# Antibody edits against a PDZ domain-containing protein

The target is a PDZ domain-containing protein from Nitrospirota: MRRLFVLFLIGWLAVEAPPAGWLGLTVQELTPQIAMRLGLRVREGVFVAAVQSGSPADRGGIRAGDVLLSLDGKKIATPEALRQEVSKISPGTSIAVTLYRDQRERTVQISVGAPPREAV

Our starting antibody Fv, numbered sequentially along each chain: VH: QVQLVQSGAEVKKPGASVKVSCKASGYNFTDYFMHWVRQAPGQGLEWMGWIAPDDGRTNYTQMFQGRVTMTRDTSISTAYMEVSRLRSDDTAVYYCARIGFFQSDDSNEDVWGKGTTVTVSS VL: QSALTQPPSASGSPGQSVTISCTGTSSGVGVMDQVSWYQQHPGKAPKLMIYEGYRRPSGVPDRFSGSKSGNTASLTVSGLQAEDEADYYCSSLNLEELVVFGGGTKLTVL

The predicted pose of the binder on its target:
Amino acid sequence: MRRLFVLFLIGWLAVEAPPAGWLGLTVQELTPQIAMRLGLRVREGVFVAAVQSGSPADRGGIRAGDVLLSLDGKKIATPEALRQEVSKISPGTSIAVTLYRDQRERTVQISVGAPPREAV
Amino acid sequence: QVQLVQSGAEVKKPGASVKVSCKASGYNFTDYFMHWVRQAPGQGLEWMGWIAPDDGRTNYTQMFQGRVTMTRDTSISTAYMEVSRLRSDDTAVYYCARIGFFQSDDSNEDVWGKGTTVTVSS
Amino acid sequence: QSALTQPPSASGSPGQSVTISCTGTSSGVGVMDQVSWYQQHPGKAPKLMIYEGYRRPSGVPDRFSGSKSGNTASLTVSGLQAEDEADYYCSSLNLEELVVFGGGTKLTVL
């Protein structure tokens, strides 16, 4: 019954070899309730719940409680969008991450890493 | 040098109110939340809430909703915490603090006031 | 009742190591992988020893270390000295309750 959706099969043939970028973050979507509880002025972004010790994010200065706003100027509104954008970036590439911390925006430079073997 | 200087000890009767001040120096007062934490004699630390000094937004624990008011005066870099309808179990040391969950600079230090003892007795 | 559970006491001899645990309930530490540890001497304000799970503020000796495994955070104090005798509190950011403190652990150095 179900064929591949409207998508033509040609688009599925070129499966991937992706660069598999990784930052070492545990994140969740910034909801209005979380923003209100934390006193945040930003209305959307990706809330950083944890940063793995020694990860690219740790070394680049991302902290728990940050709200990630963009990667290299591209707005990031959800954890899924963040994961997708980071996974497209080759390990070793430096990116600018704009984040909200202490009621103001900041930009940090992060050298994207490869996932740990266990995380794959 | 970052410093929080709190007002002096208070003795109050049940049903009264108390207002504690916390003067900040050595940093940009409006850039950081001010937290209030209390500690009853022989007890642990109890978080009460925070105030955002830039526009005065507040968040209080459910226990203190309706009894606590946190305010600030940015012209003198001072935060205030007021508890109304005091009960004997409000006897505690009340601390103001800049807590590191939201610290952004390389100092990475919490800053705590020395505490203000509030005694509620009849 | 605190959402963060600590043992009420711990002890060790000078030069030894002691680990103090901080265990979240089903909605506690697991929400944030970022636990802070505070030291409090009698009559004094709390002093931050560990933040964001494992980081040390300037001036805190490296014999204080923090770690997390599952729903339990740990503070390890190695090379115990007499001045380490104090109360120790864990604290976590809980998105439902916001800031939570553990009940505290009295560390005695024998």

Every structure and binding outcome here comes from prediction, not from measurement.

## The CDR3 loops

We begin with LC L93S, in CDR-L3; LC and HC mark light- and heavy-chain residues, and unmarked residues are the target's. Relative to the starting design, our running best, this edit makes a poorer predicted binder. Serine offers less greasy surface than leucine, but neither design docks convincingly, so contacts cannot tell us why.

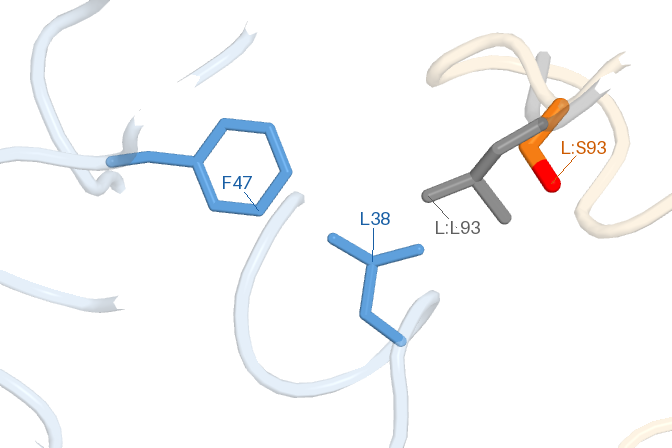
LC L93S near L38 and F47, with the old side chain gray, the new one orange and target residues blue. Each close-up shows one of several predicted models, with close polar atoms joined by dashes; the text follows the consensus of the predictions, so the two can differ.

Now take HC Q103H, in CDR-H3. One would expect this candidate to bind far more tightly than the running best. A credible pose appears, with the histidine's backbone hydrogen-bonding to R63. That bond needs no particular side chain, so the ring may help indirectly, by shaping the loop. We carry this edit forward.

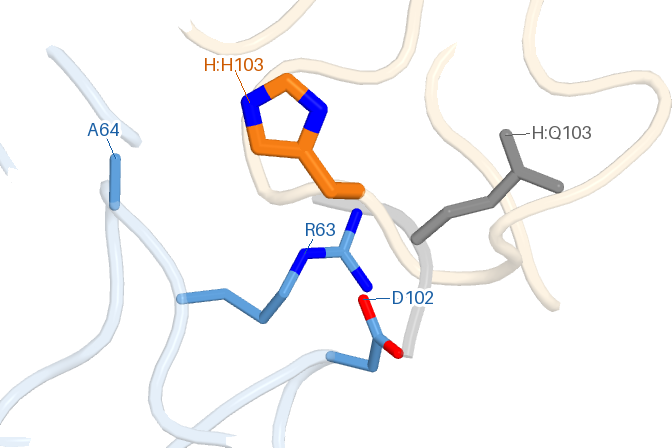
HC Q103H with R63, A64 and D102.

## The CDR2 loops and their neighbors

Next comes HC R57E/LC L98G. In simulations, it is predicted to bind far less favorably than the running best, with no dependable pose. In CDR-H2, the arginine donates a hydrogen bond to G39's backbone, despite lying near the positive R41; in CDR-L3, the leucine rests against R37. Glutamate cannot donate that bond and glycine has no side chain, so either could be responsible.

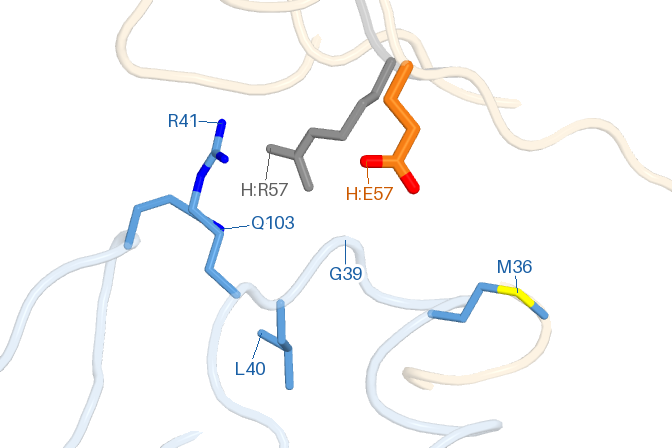
HC R57E, laid onto the earlier pose, with M36, G39, L40, R41 and Q103.

In CDR-L2, we try LC Y54L/R55V. Relative to the running best, this makes a far poorer predicted binder, and the docking becomes uncertain. The tyrosine lies against S53, while the arginine pairs with D58, though close to the like-charged R63. The replacements give up ring and charge together, so we cannot separate their effects.

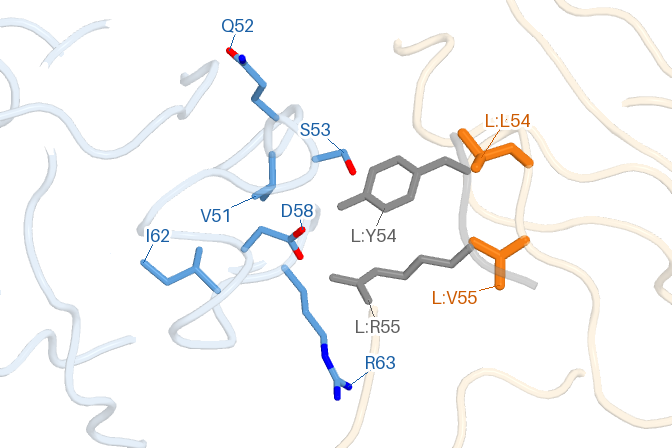
LC Y54L/R55V with V51, Q52, S53, D58, I62 and R63.

Consider HC N59Q/D110E with LC Q34L/L98A. One would expect tighter binding than the running best. In CDR-L1, LC Q34 only grazes A49 and A64, whereas leucine settles against A64, a plausible hydrophobic gain. HC Q59 still leans on R37, HC E110 makes no lasting contact, and LC A98 merely brushes R37 and L38.

Elsewhere, the backbones of HC H103 and HC S104 gain hydrogen bonds to D102, while HC F101 leaves L38 and LC R55 loses D58. No single edit earns the credit, and we keep all four.

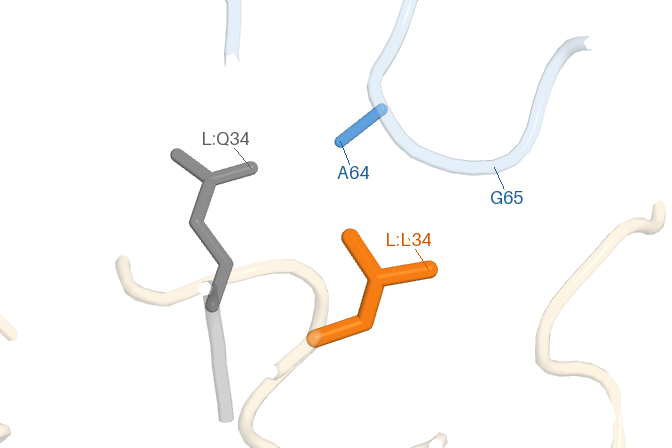
LC Q34L, with the old binder laid onto the new pose, beside A64 and G65.

## The light-chain face

Staying in CDR-L1, we try LC G30I/V31I. In simulations, this candidate is predicted to bind more favorably than the running best. Valine at LC 31 hardly reaches A49, but isoleucine, one carbon larger, nestles against both F47 and A49 on the target's strands. That probably helps, although LC 30, which has no persistent contact either way, changes too. HC H103 loses its bond to D102. This becomes the running best.

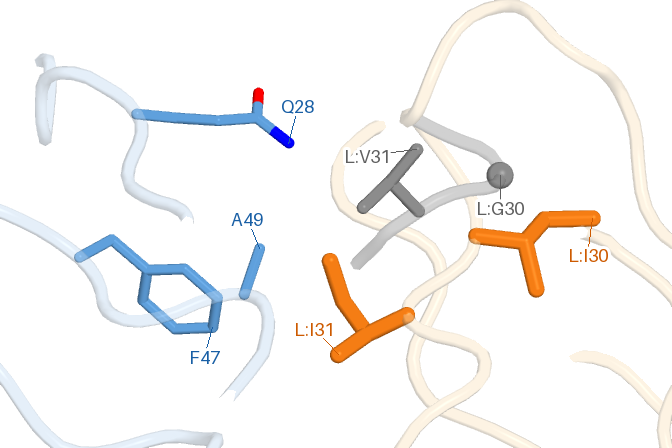
LC G30I/V31I, with the old binder laid onto the new pose, beside Q28, F47 and A49.

What about LC G53V, in CDR-L2? It makes a predicted binder about equivalent to the running best. Neither residue engages the target consistently, so the added bulk seems to have nothing to grip. We keep glycine.

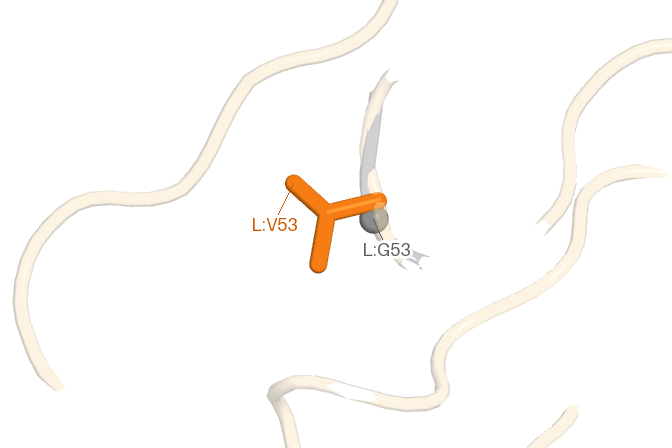
LC G53V, with no target residue close enough to draw.

## Around the target's R37 and R41

Our next candidate is HC F33W/D54F/D55Y with LC L95I. One would expect far weaker binding than the running best, and no reliable pose emerges. Both CDR-H2 aspartates form salt bridges with R41, which aromatic rings cannot replace. HC F33, in CDR-H1, covers G39. LC L95, in CDR-L3, fits against I34 and F47 and bonds to R37 through its backbone. Lost charge pairing is a likely cost, but the shape changes could matter too.

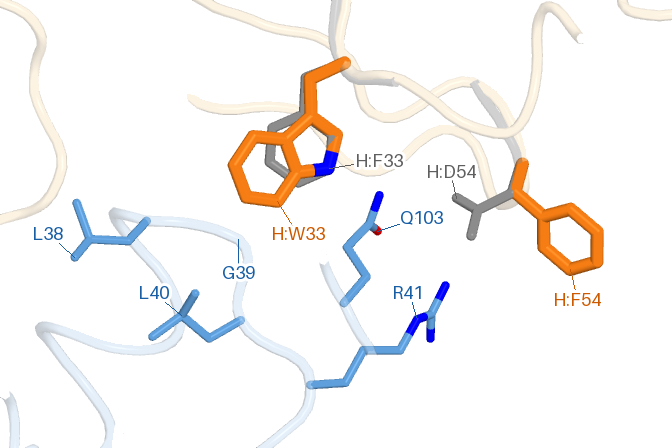
HC F33W/D54F, laid onto the earlier pose, with L38, G39, L40, R41 and Q103.

Now LC D33G/L34T/L95T/E97N. Its computed binding is far less favorable than that of the running best, without a trustworthy pose. LC D33 sits against A50 and A64 and hydrogen-bonds to V51's backbone; glycine removes that side chain. The threonines shrink the leucines serving A64 and the I34–F47 patch, and LC E97 only skims R37. Any of these changes might contribute.

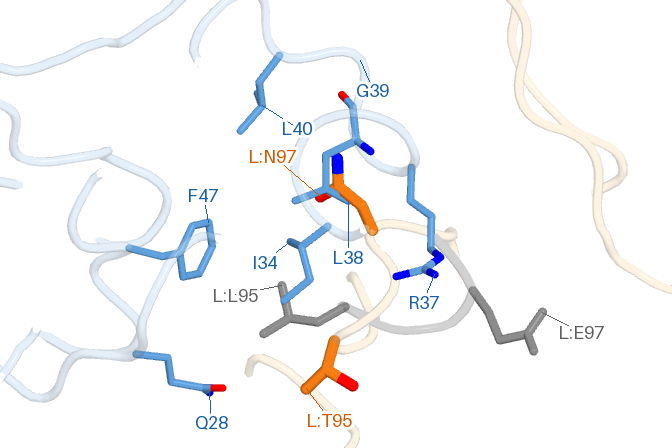
LC L95T/E97N, laid onto the earlier pose, with Q28, I34, R37, L38, G39, L40 and F47.

Then we take LC E97V alone. Relative to the running best, it makes a far poorer predicted binder, again with uncertain docking. Glutamate's faint contact with R37 does not explain so large a drop. Perhaps its charge attracts that arginine from a distance, or it supports the shape of CDR-L3.

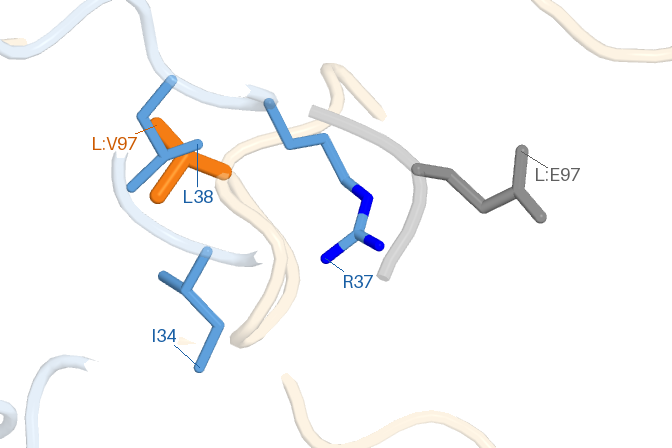
LC E97V, laid onto the earlier pose, with I34, R37 and L38.

## CDR-H3 and the light-chain loops

Next is HC D31S/S104Y with LC L95G/A98T. One would expect far weaker binding than the running best, and the model cannot place it with confidence. HC D31 and HC S104 use their backbones to bond with Q103 and R63, respectively, and LC A98 is barely involved. Glycine at LC 95 strips away the side chain against I34 and F47, making it a reasonable but unproven suspect.

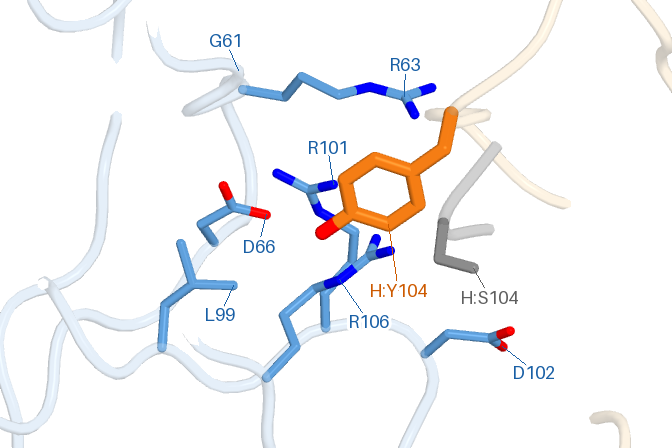
HC S104Y, laid onto the earlier pose, with G61, R63, D66, L99, R101, D102 and R106.

We turn to HC D105I with LC I31F/D33E/L93P. In simulations, this is predicted to bind far less favorably than the running best. LC F31 still meets F47 and A49, HC 105 trades a glancing touch on R63 for packing against D102, and HC F102 gains F47. But the longer LC E33 retains only A50, losing A64 and the V51 bond. Proline at LC 93 gives up leucine's hold on L38 and F47, and LC L95 also leaves F47. Those losses plausibly outweigh the gains.

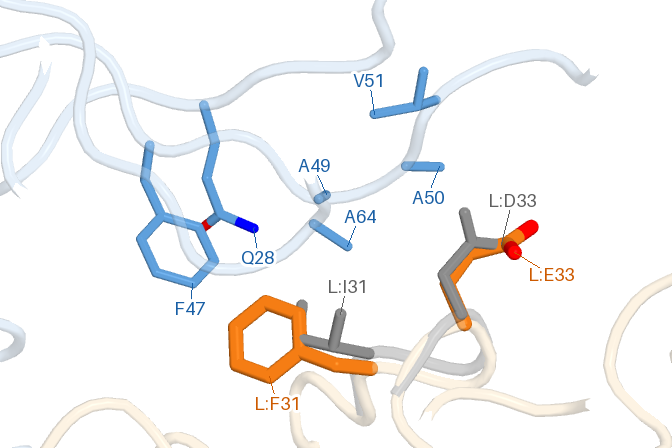
LC I31F/D33E with Q28, F47, A49, A50, V51 and A64.

## The heavy-chain face

HC Q59N restores the original CDR-H2 residue. It makes a predicted binder about equivalent to the running best. The shorter amide still rests on R37 and adds a hydrogen bond to its backbone, with no clear benefit. Glutamine stays, though it seems inessential to the earlier gain.

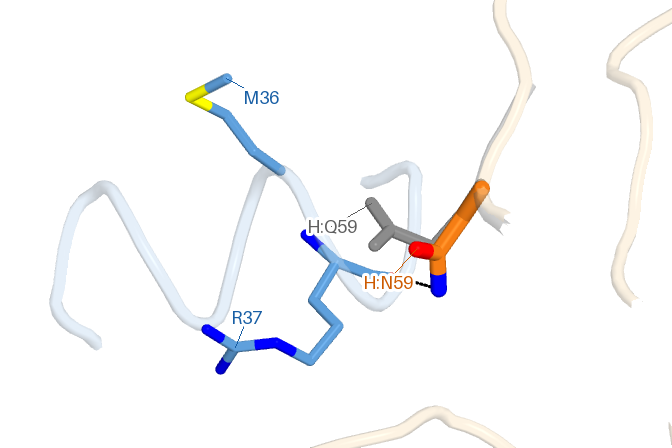
HC Q59N with M36 and R37.

With HC G100K, in CDR-H3, one would expect binding about as tight as the running best. Neither residue holds onto the target. HC D31 and HC S104 lose their bonds to Q103 and R63, and HC W50 slips off L38, suggesting some slack in these contacts. We leave the edit behind.

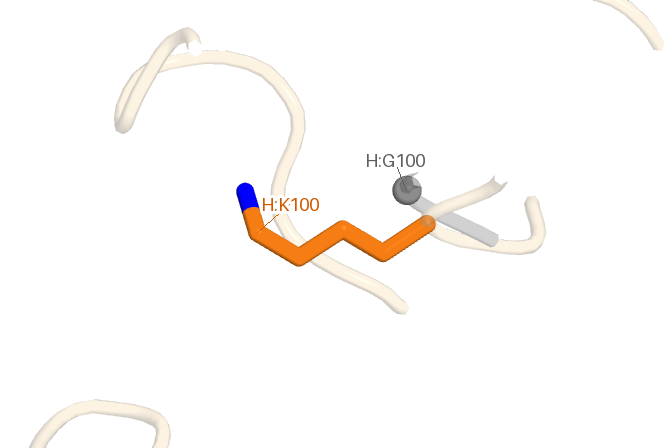
HC G100K, with no target residue near enough to show.

Here is HC R57E on its own. Its modelled binding is less favorable than that of the running best. Glutamate removes the like-charge pairing with R41, yet forms no salt bridge and only grazes M36 and R43. The bond to G39's backbone disappears, as does LC L93's packing against L38 and F47. Arginine's hydrogen bond may be worth more than its repulsion costs.

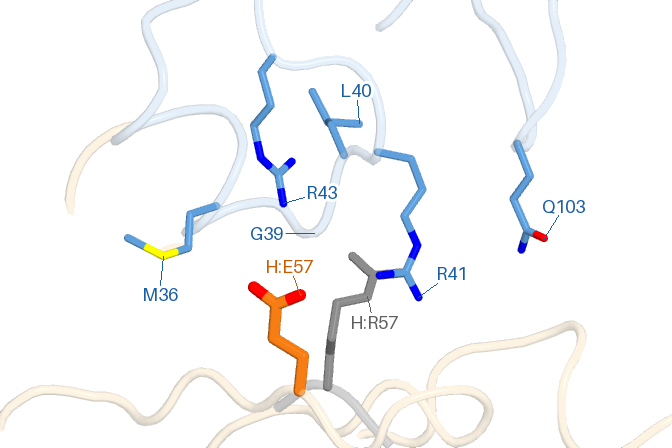
HC R57E with M36, G39, L40, R41, R43 and Q103.

Now we combine HC Q59N/LC G53V. Relative to the running best, this makes a roughly equivalent predicted binder. Asparagine again adds a bond to R37's backbone while staying against that residue, valine finds no partner, and HC S104 loses its bond to R63. We adopt neither edit.

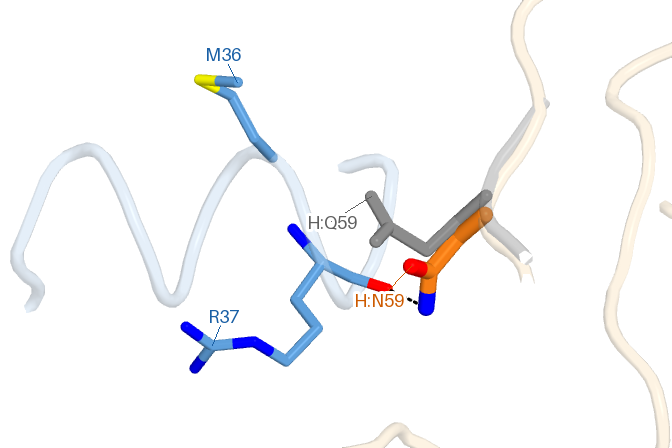
HC Q59N, from the combined candidate, with M36 and R37.

## The whole interface

Our best design carries HC N59Q/Q103H/D110E and LC G30I/V31I/Q34L/L98A. It has a confidently modelled interface and is predicted to bind far better than the start.

Its sequence is: VH: QVQLVQSGAEVKKPGASVKVSCKASGYNFTDYFMHWVRQAPGQGLEWMGWIAPDDGRTQYTQMFQGRVTMTRDTSISTAYMEVSRLRSDDTAVYYCARIGFFHSDDSNEEVWGKGTTVTVSS VL: QSALTQPPSASGSPGQSVTISCTGTSSGVIIMDLVSWYQQHPGKAPKLMIYEGYRRPSGVPDRFSGSKSGNTASLTVSGLQAEDEADYYCSSLNLEEAVVFGGGTKLTVL

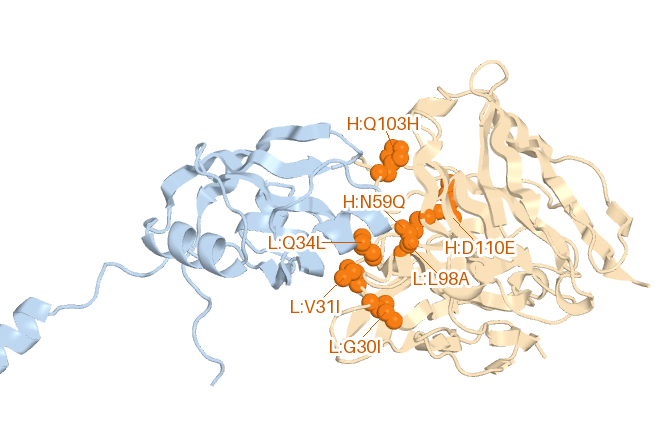
The final complex, target pale blue and binder pale orange, with side chains that differ from the start as orange spheres.

So what does this target want? The predictions favor hydrophobic side chains over I34, L38, F47, A49 and A64: isoleucine at LC 31 and leucines at LC 34, 93 and 95. Aromatics at HC 33, 50 and 102 cover L38 and G39.

Around these, the favored design places acids against arginines, HC D54 and HC D55 at R41 and LC E52 at R63. HC R57 and LC D33 hydrogen-bond to the target's backbone. Much of this evidence comes from grouped edits or the final pose alone; single edits most directly support HC H103, HC R57 and LC E97.

The predictions argue against shrinking the CDR-L3 leucines at LC 93 and 95, replacing the CDR-H2 acids with rings, or reversing HC R57's charge simply because R41 is nearby. They also caution against treating a residue as expendable because, like LC E97, it hardly touches the target.